Interviewer: The target is a phage protein from Eubacteriales, possibly a single domain of it: MNVNQKIENALSDLVAGNIWPLACPLEEKPNTFAVYMIERTTPADYGDDSHSEWIQHLEITWFSRSASGSKRKPVNYLAAEEKIIAALETAGFTVKNSIPGYEGDTGYTTCTITFCIRKEQ

The starting design is a 90-residue minibinder: MKLTEEERIKKAVEEAEKVAKELNLPPASRDAVRRMARSAGRSGVKPSKKEIIEKFEEYVDQLDEHPEEIYGKIRDDLRKFIKKLKEENQ

Where do they meet?

Designer: Binder helices 2 and 3 cover the target's Leu22 and Met37, beside its acidic Glu39 and Glu59. Helix 4 rests against the target loop carrying Pro25. All structures and binding changes here are computed predictions, not measurements. Each candidate is compared with the parent sequence, the best design so far, and its mutations carry forward only if it improves on that parent.

Interviewer: What does Q62R do in helix 3?

Designer: Predicted affinity decreases. Arginine lies against target Ile38 as glutamine does, but binder Tyr59 loses its contact with target Leu22 and its hydrogen bond to the target's Glu39 backbone. Binder Glu65 also lets go of target Asn2. The longer, charged side chain may unsettle its neighbours.

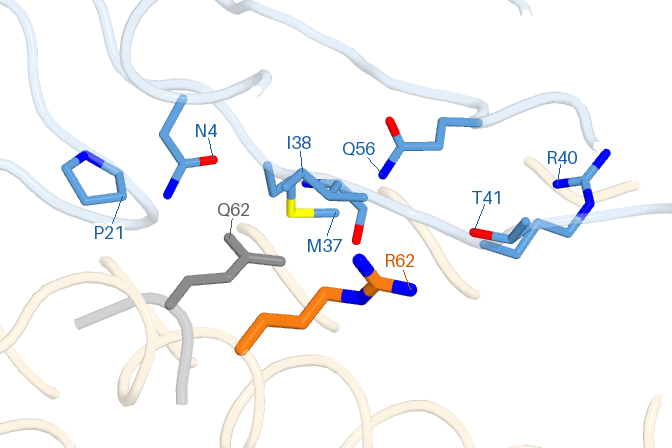
Q62R, with the old side chain gray, the new one orange, and target residues including Met37, Ile38 and Arg40 blue. Dashes in these pictures mark polar contacts in a single prediction; the discussion ignores those that don't recur across predictions.

Interviewer: And A32L/S39D, both in helix 2?

Designer: That is a large predicted loss. In the parent, binder Ala32 grazes target Leu22 and Ala23, and binder Ser39 touches target Met37. The candidate cannot be placed reliably, so its contacts are unknown. Crowding by leucine is plausible, as is repulsion between aspartate and target Glu39.

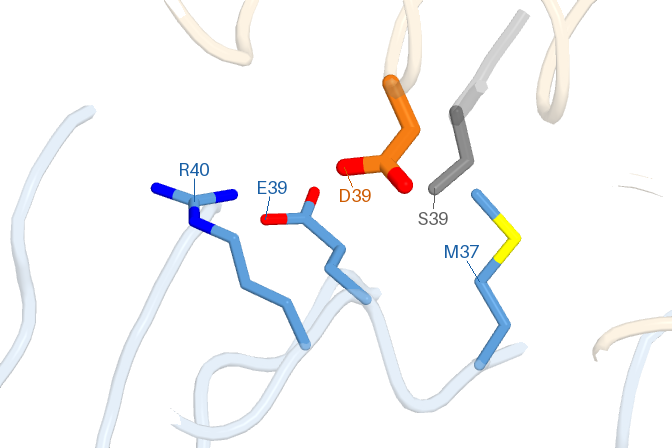
S39D with target Met37, Glu39 and Arg40.

Interviewer: What about L63F/E65D, in helix 3 and the following loop?

Designer: Predicted affinity is essentially unchanged. Phenylalanine keeps leucine's contacts with target Pro21 and Leu22 and adds Asn4, while the shorter aspartate gives up glutamate's hydrogen bonds to target Asn2 and Asn4. The effects may cancel, or both may be small.

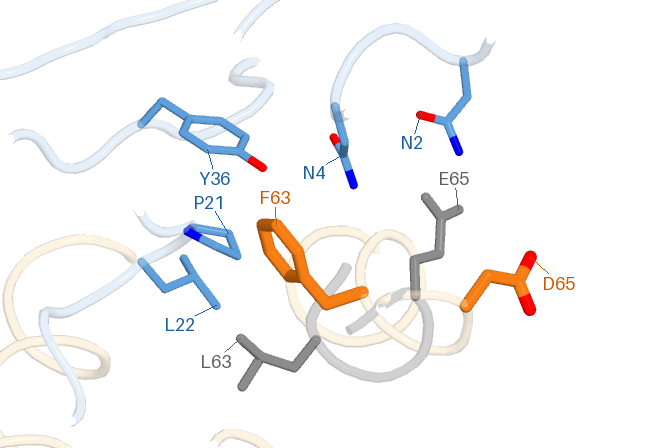
L63F/E65D with target Asn2, Asn4, Pro21 and Leu22.

Interviewer: How does K55M/Q62G, in helix 3, fare?

Designer: It is predicted to bind about as tightly as the parent. Methionine trades lysine's hydrogen bond to the target's Glu39 backbone for contact with target Arg40, and glycine gives up target Ile38. Binder Tyr71 gains a hydrogen bond to the target backbone while binder Tyr59 loses one. Neither original side chain seems indispensable.

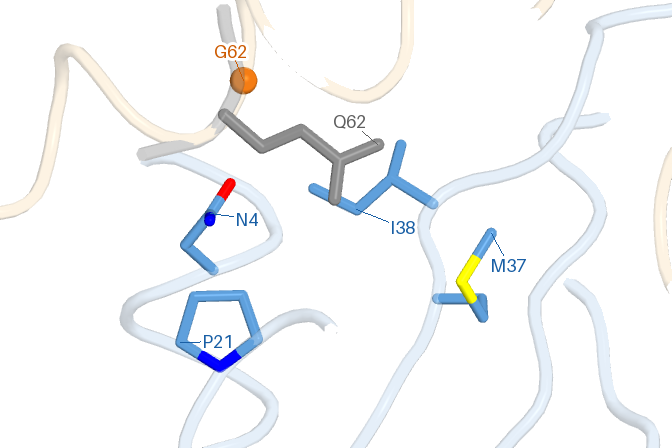
Q62G with target Asn4, Pro21, Met37 and Ile38.

Interviewer: And K55L/H66E, in helix 3 and the loop?

Designer: Predicted affinity increases, and this becomes the parent sequence. Leucine drops lysine's backbone hydrogen bond and only brushes target Glu39 and Arg40. Glutamate keeps histidine's contact with target Pro21 but replaces a hydrogen bond to target Glu8 with a nearby like charge.

Neither change looks helpful locally, so the benefit may lie in helix 2. There, binder Arg35 and Arg38 gain salt bridges to target Glu59, and binder Ser39 gains a hydrogen bond to target Glu39. Neither mutation can be credited alone.

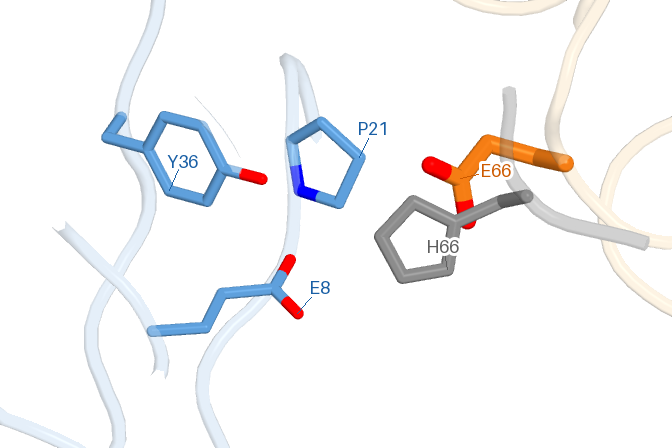
H66E with target Glu8, Pro21 and Tyr36.

Interviewer: What happens with Y59F/I74V, in helices 3 and 4?

Designer: The candidate is predicted to bind far more weakly. Phenylalanine still touches target Met37 and Glu39 and adds Leu22 and Ile38, but without tyrosine's hydroxyl the bond to the Glu39 backbone is gone. Valine falls short of target Pro25, which isoleucine reaches. Binder Arg35 and Arg38 also lose their bridges to target Glu59, so several losses may add up.

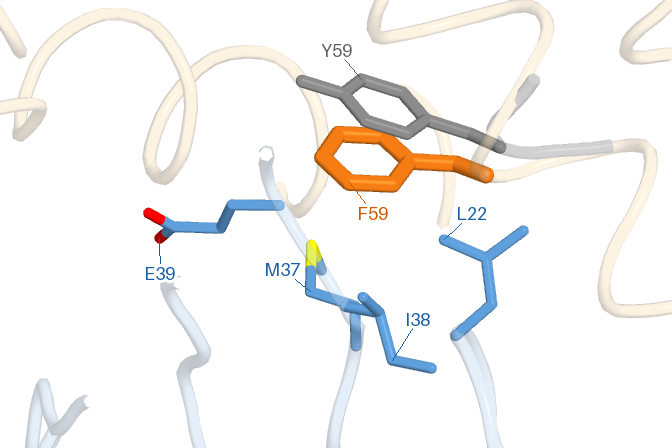
Y59F with target Leu22, Met37, Ile38 and Glu39.

Interviewer: And R38Q/L63R, in helices 2 and 3?

Designer: Predicted affinity decreases sharply. Glutamine keeps neither arginine's salt bridge to target Glu59 nor its hydrogen bond to target Thr61. At binder position 63, arginine abandons leucine's contacts with target Pro21 and Leu22, a nonpolar patch probably ill suited to a charge. Binder Arg35 also switches from target Glu59 to Glu103.

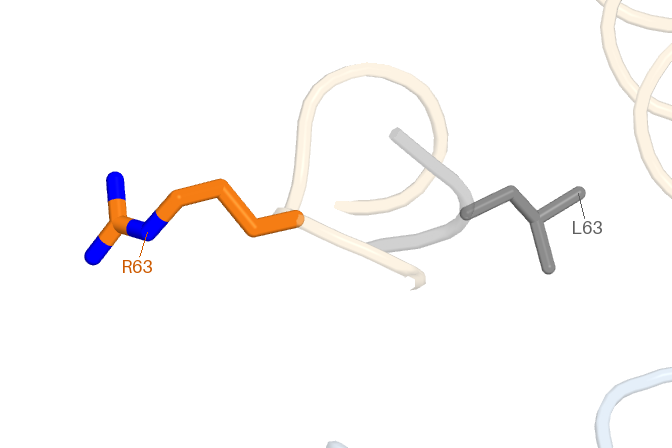
L63R, with the old binder laid onto the new pose and no target residue close enough to draw.

Interviewer: What does A32I/I74V give, in helices 2 and 4?

Designer: A large predicted loss. The parent's Ala32 touches target Leu22 and its Ile74 touches target Pro25, but the candidate has no dependable bound arrangement to compare. Both candidates containing I74V fare badly, though each carries another mutation that could be responsible.

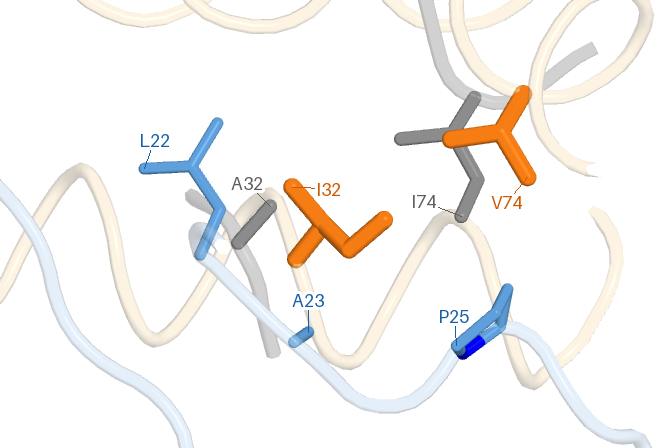
A32I/I74V with target Leu22, Ala23 and Pro25.

Interviewer: How about I70L, in helix 4?

Designer: It is predicted to bind more tightly, so I70L joins the parent sequence. Both side chains rest on target Pro25, and the contacts do not explain the gain. Leucine generally suits a helix better than beta-branched isoleucine, which might contribute.

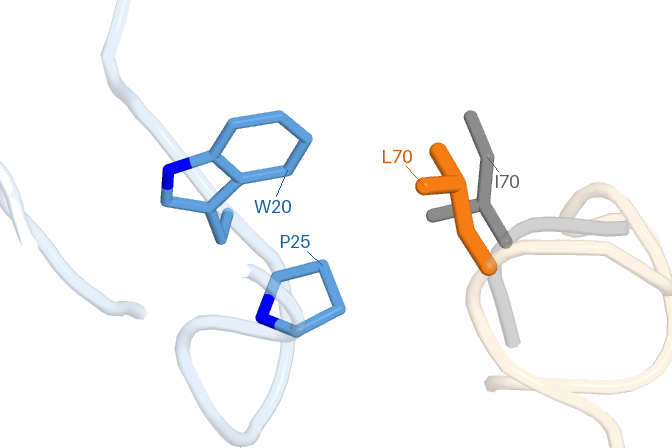
I70L with target Trp20 and Pro25.

Interviewer: And R35S, in helix 2?

Designer: Predicted affinity holds about level. Serine loses arginine's salt bridge to target Glu59 and contact with target Val35, but it still touches target Met37 and hydrogen-bonds to the target's Leu22 backbone. A new bridge from binder Glu58 to target Arg40 may compensate.

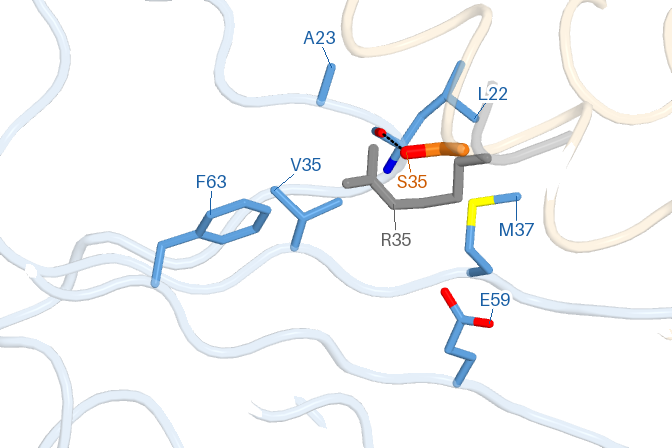
R35S with target Leu22, Val35, Met37 and Glu59.

Interviewer: What about A32T/R42Y, in the same helix?

Designer: The predicted loss is large. Threonine keeps alanine's contact with target Leu22 and adds Ala23. Tyrosine meets target Ile99, giving up arginine's bridges to target Glu39 and Glu59 and its contact with Thr114. Removing a positive charge from this acidic patch is a likely cause, although threonine may share the blame.

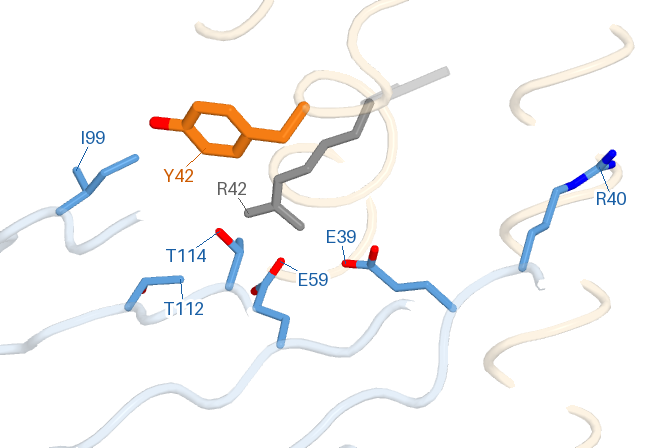
R42Y with target Glu39, Glu59, Ile99 and Thr114.

Interviewer: How does R35M fare?

Designer: It is predicted to bind more weakly. Methionine preserves the contacts with target Val35 and Met37, but neither the Glu59 bridge nor the Leu22 backbone bond. Binder Arg38 loses its own bridge too. Serine retains the backbone bond and spares the Arg38 bridge, which may explain why it is tolerated and methionine is not.

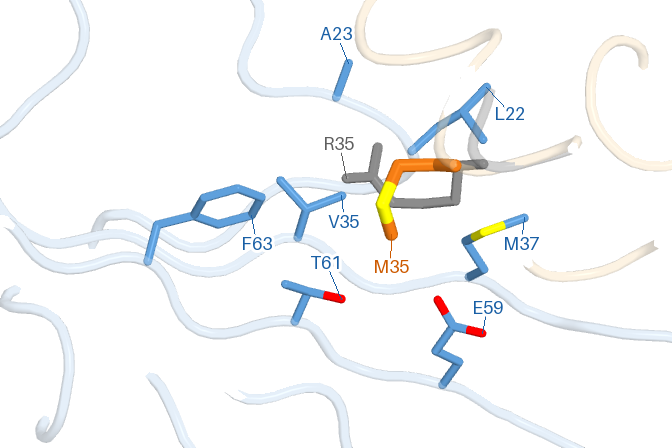
R35M with target Leu22, Val35, Met37 and Glu59.

Interviewer: And Y71D, in helix 4?

Designer: Predicted affinity decreases. Tyrosine lies against target Pro21 and Pro25 and hydrogen-bonds to the target backbone at Pro21 and Ala23. Aspartate retains only the Pro25 contact, and the binder shifts on the target. The ring and hydroxyl probably help hold it in position.

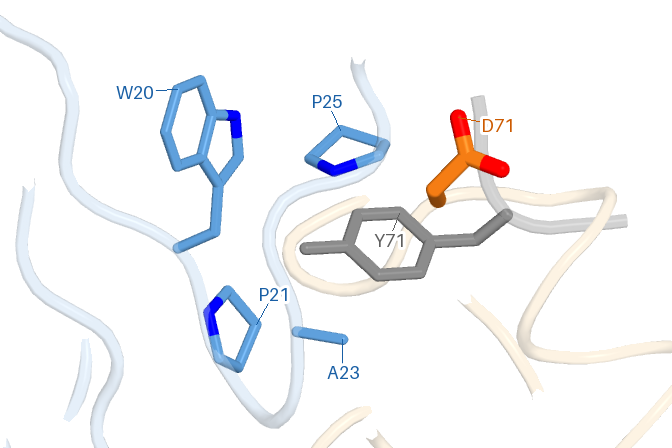
Y71D with target Trp20, Pro21, Ala23 and Pro25.

Interviewer: What does A32L do by itself?

Designer: It brings a predicted loss. Leucine touches target Leu22 just as alanine does, but binder Arg35 and Arg38 lose their bridges to target Glu59. Extra bulk may nudge helix 2 out of place, consistent with every candidate that enlarges this residue.

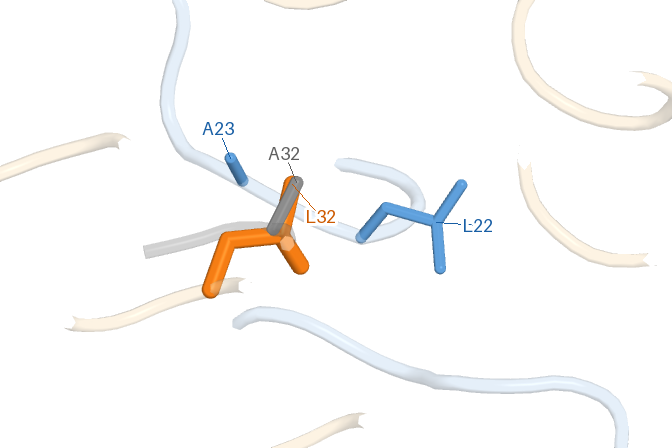
A32L with target Leu22 and Ala23.

Interviewer: And V60A/D61S, in helix 3?

Designer: That is a predicted gain, and both mutations enter the parent sequence. Neither original residue engages the target consistently. Afterwards, alanine just grazes target Leu22 and serine remains uninvolved, so the contacts offer no clear explanation. An indirect effect on how the helix sits is possible.

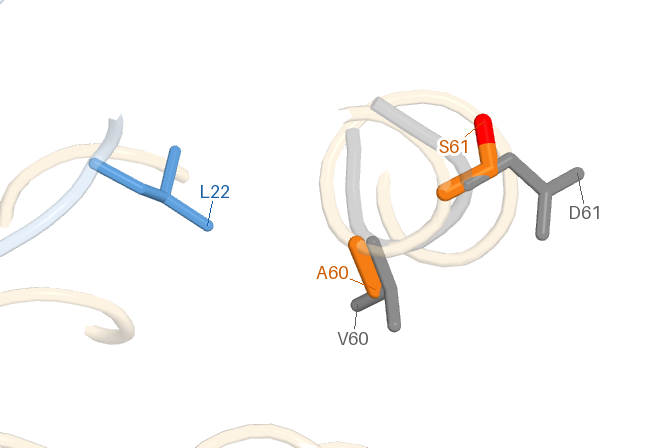
V60A/D61S with target Leu22.

Interviewer: What about A12L/I52V, in helices 1 and 3?

Designer: There is no appreciable change in predicted affinity. Neither position has a lasting contact with the target before or after, and both stay nonpolar, which may be why the swap matters little.

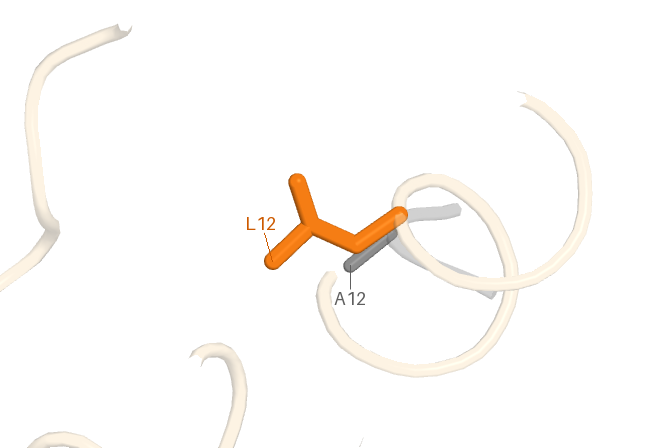
A12L, with no target residue near enough to draw.

Interviewer: How does S39L, in helix 2, turn out?

Designer: Predicted affinity decreases. Leucine still touches target Met37 and Glu39 but cannot make serine's hydrogen bond to Glu39, and binder Arg38 loses its bond to target Thr61. A small, neutral hydrogen-bond donor seems to suit this spot, which also fits the candidate carrying S39D.

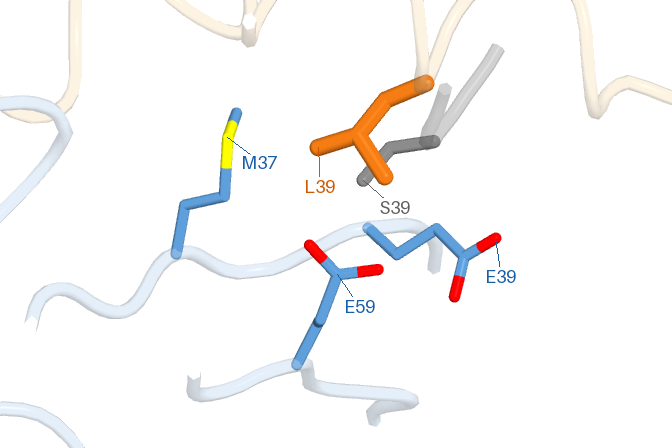
S39L with target Met37, Glu39 and Glu59.

Interviewer: And R42T/L63R, in helices 2 and 3?

Designer: This candidate is predicted to bind much more weakly. It removes both the arginine that bridges target Glu39 and Glu59 and the leucine that covers target Pro21 and Leu22. No trustworthy placement emerges, so the new contacts are unknown, and either mutation or both could be responsible.

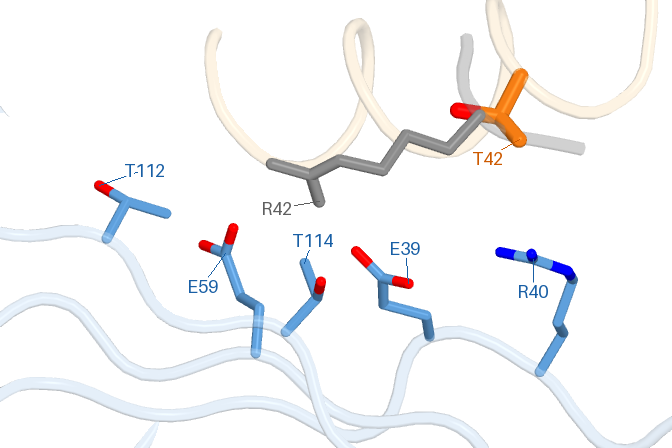
R42T, with the candidate laid onto the parent's pose, beside target Glu39, Glu59 and Thr114.

Interviewer: Which design comes out best overall?

Designer: The one carrying K55L/V60A/D61S/H66E/I70L. It is predicted to bind far more tightly than the starting design, and its interface is modelled with confidence. Its sequence is: MKLTEEERIKKAVEEAEKVAKELNLPPASRDAVRRMARSAGRSGVKPSKKEIIELFEEYASQLDEEPEELYGKIRDDLRKFIKKLKEENQ

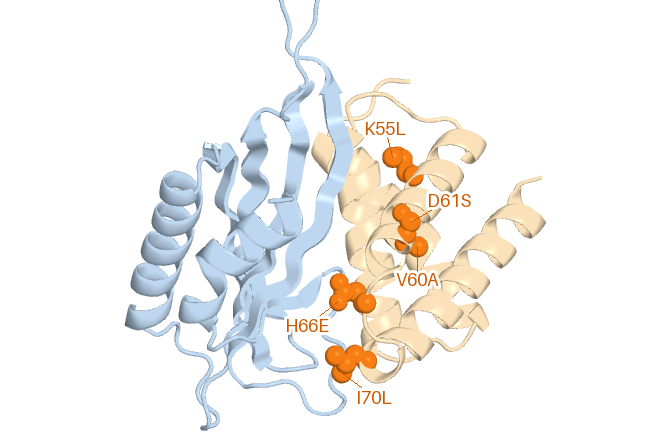
The whole final complex, with the target pale blue, the binder pale orange, and side chains that differ from the start as orange spheres.

Interviewer: So what does this target want from a binder?

Designer: The predictions favor positive charge facing the target's Glu39 and Glu59, supplied by binder Arg38 and Arg42, with a small polar Ser39 alongside. Binder position 35 appears to need a hydrogen bond to the target's Leu22 backbone, from arginine or serine, and position 32 does best as alanine.

Along the target's Pro21, Leu22 and Pro25, they favor nonpolar side chains such as the binder's Leu63, Leu70 and Ile74. Binder Tyr59 and Tyr71 combine ring contacts with hydrogen bonds to the target backbone. The evidence for binder positions 38, 42, 59, 63 and 74 comes only from paired mutations, so it is less certain.

The predicted gains come from mutations around this core that leave its main contacts in place. The predictions argue against bulk at binder positions 32 and 39, charge at 63 or 71, and removing the arginines at 38 and 42.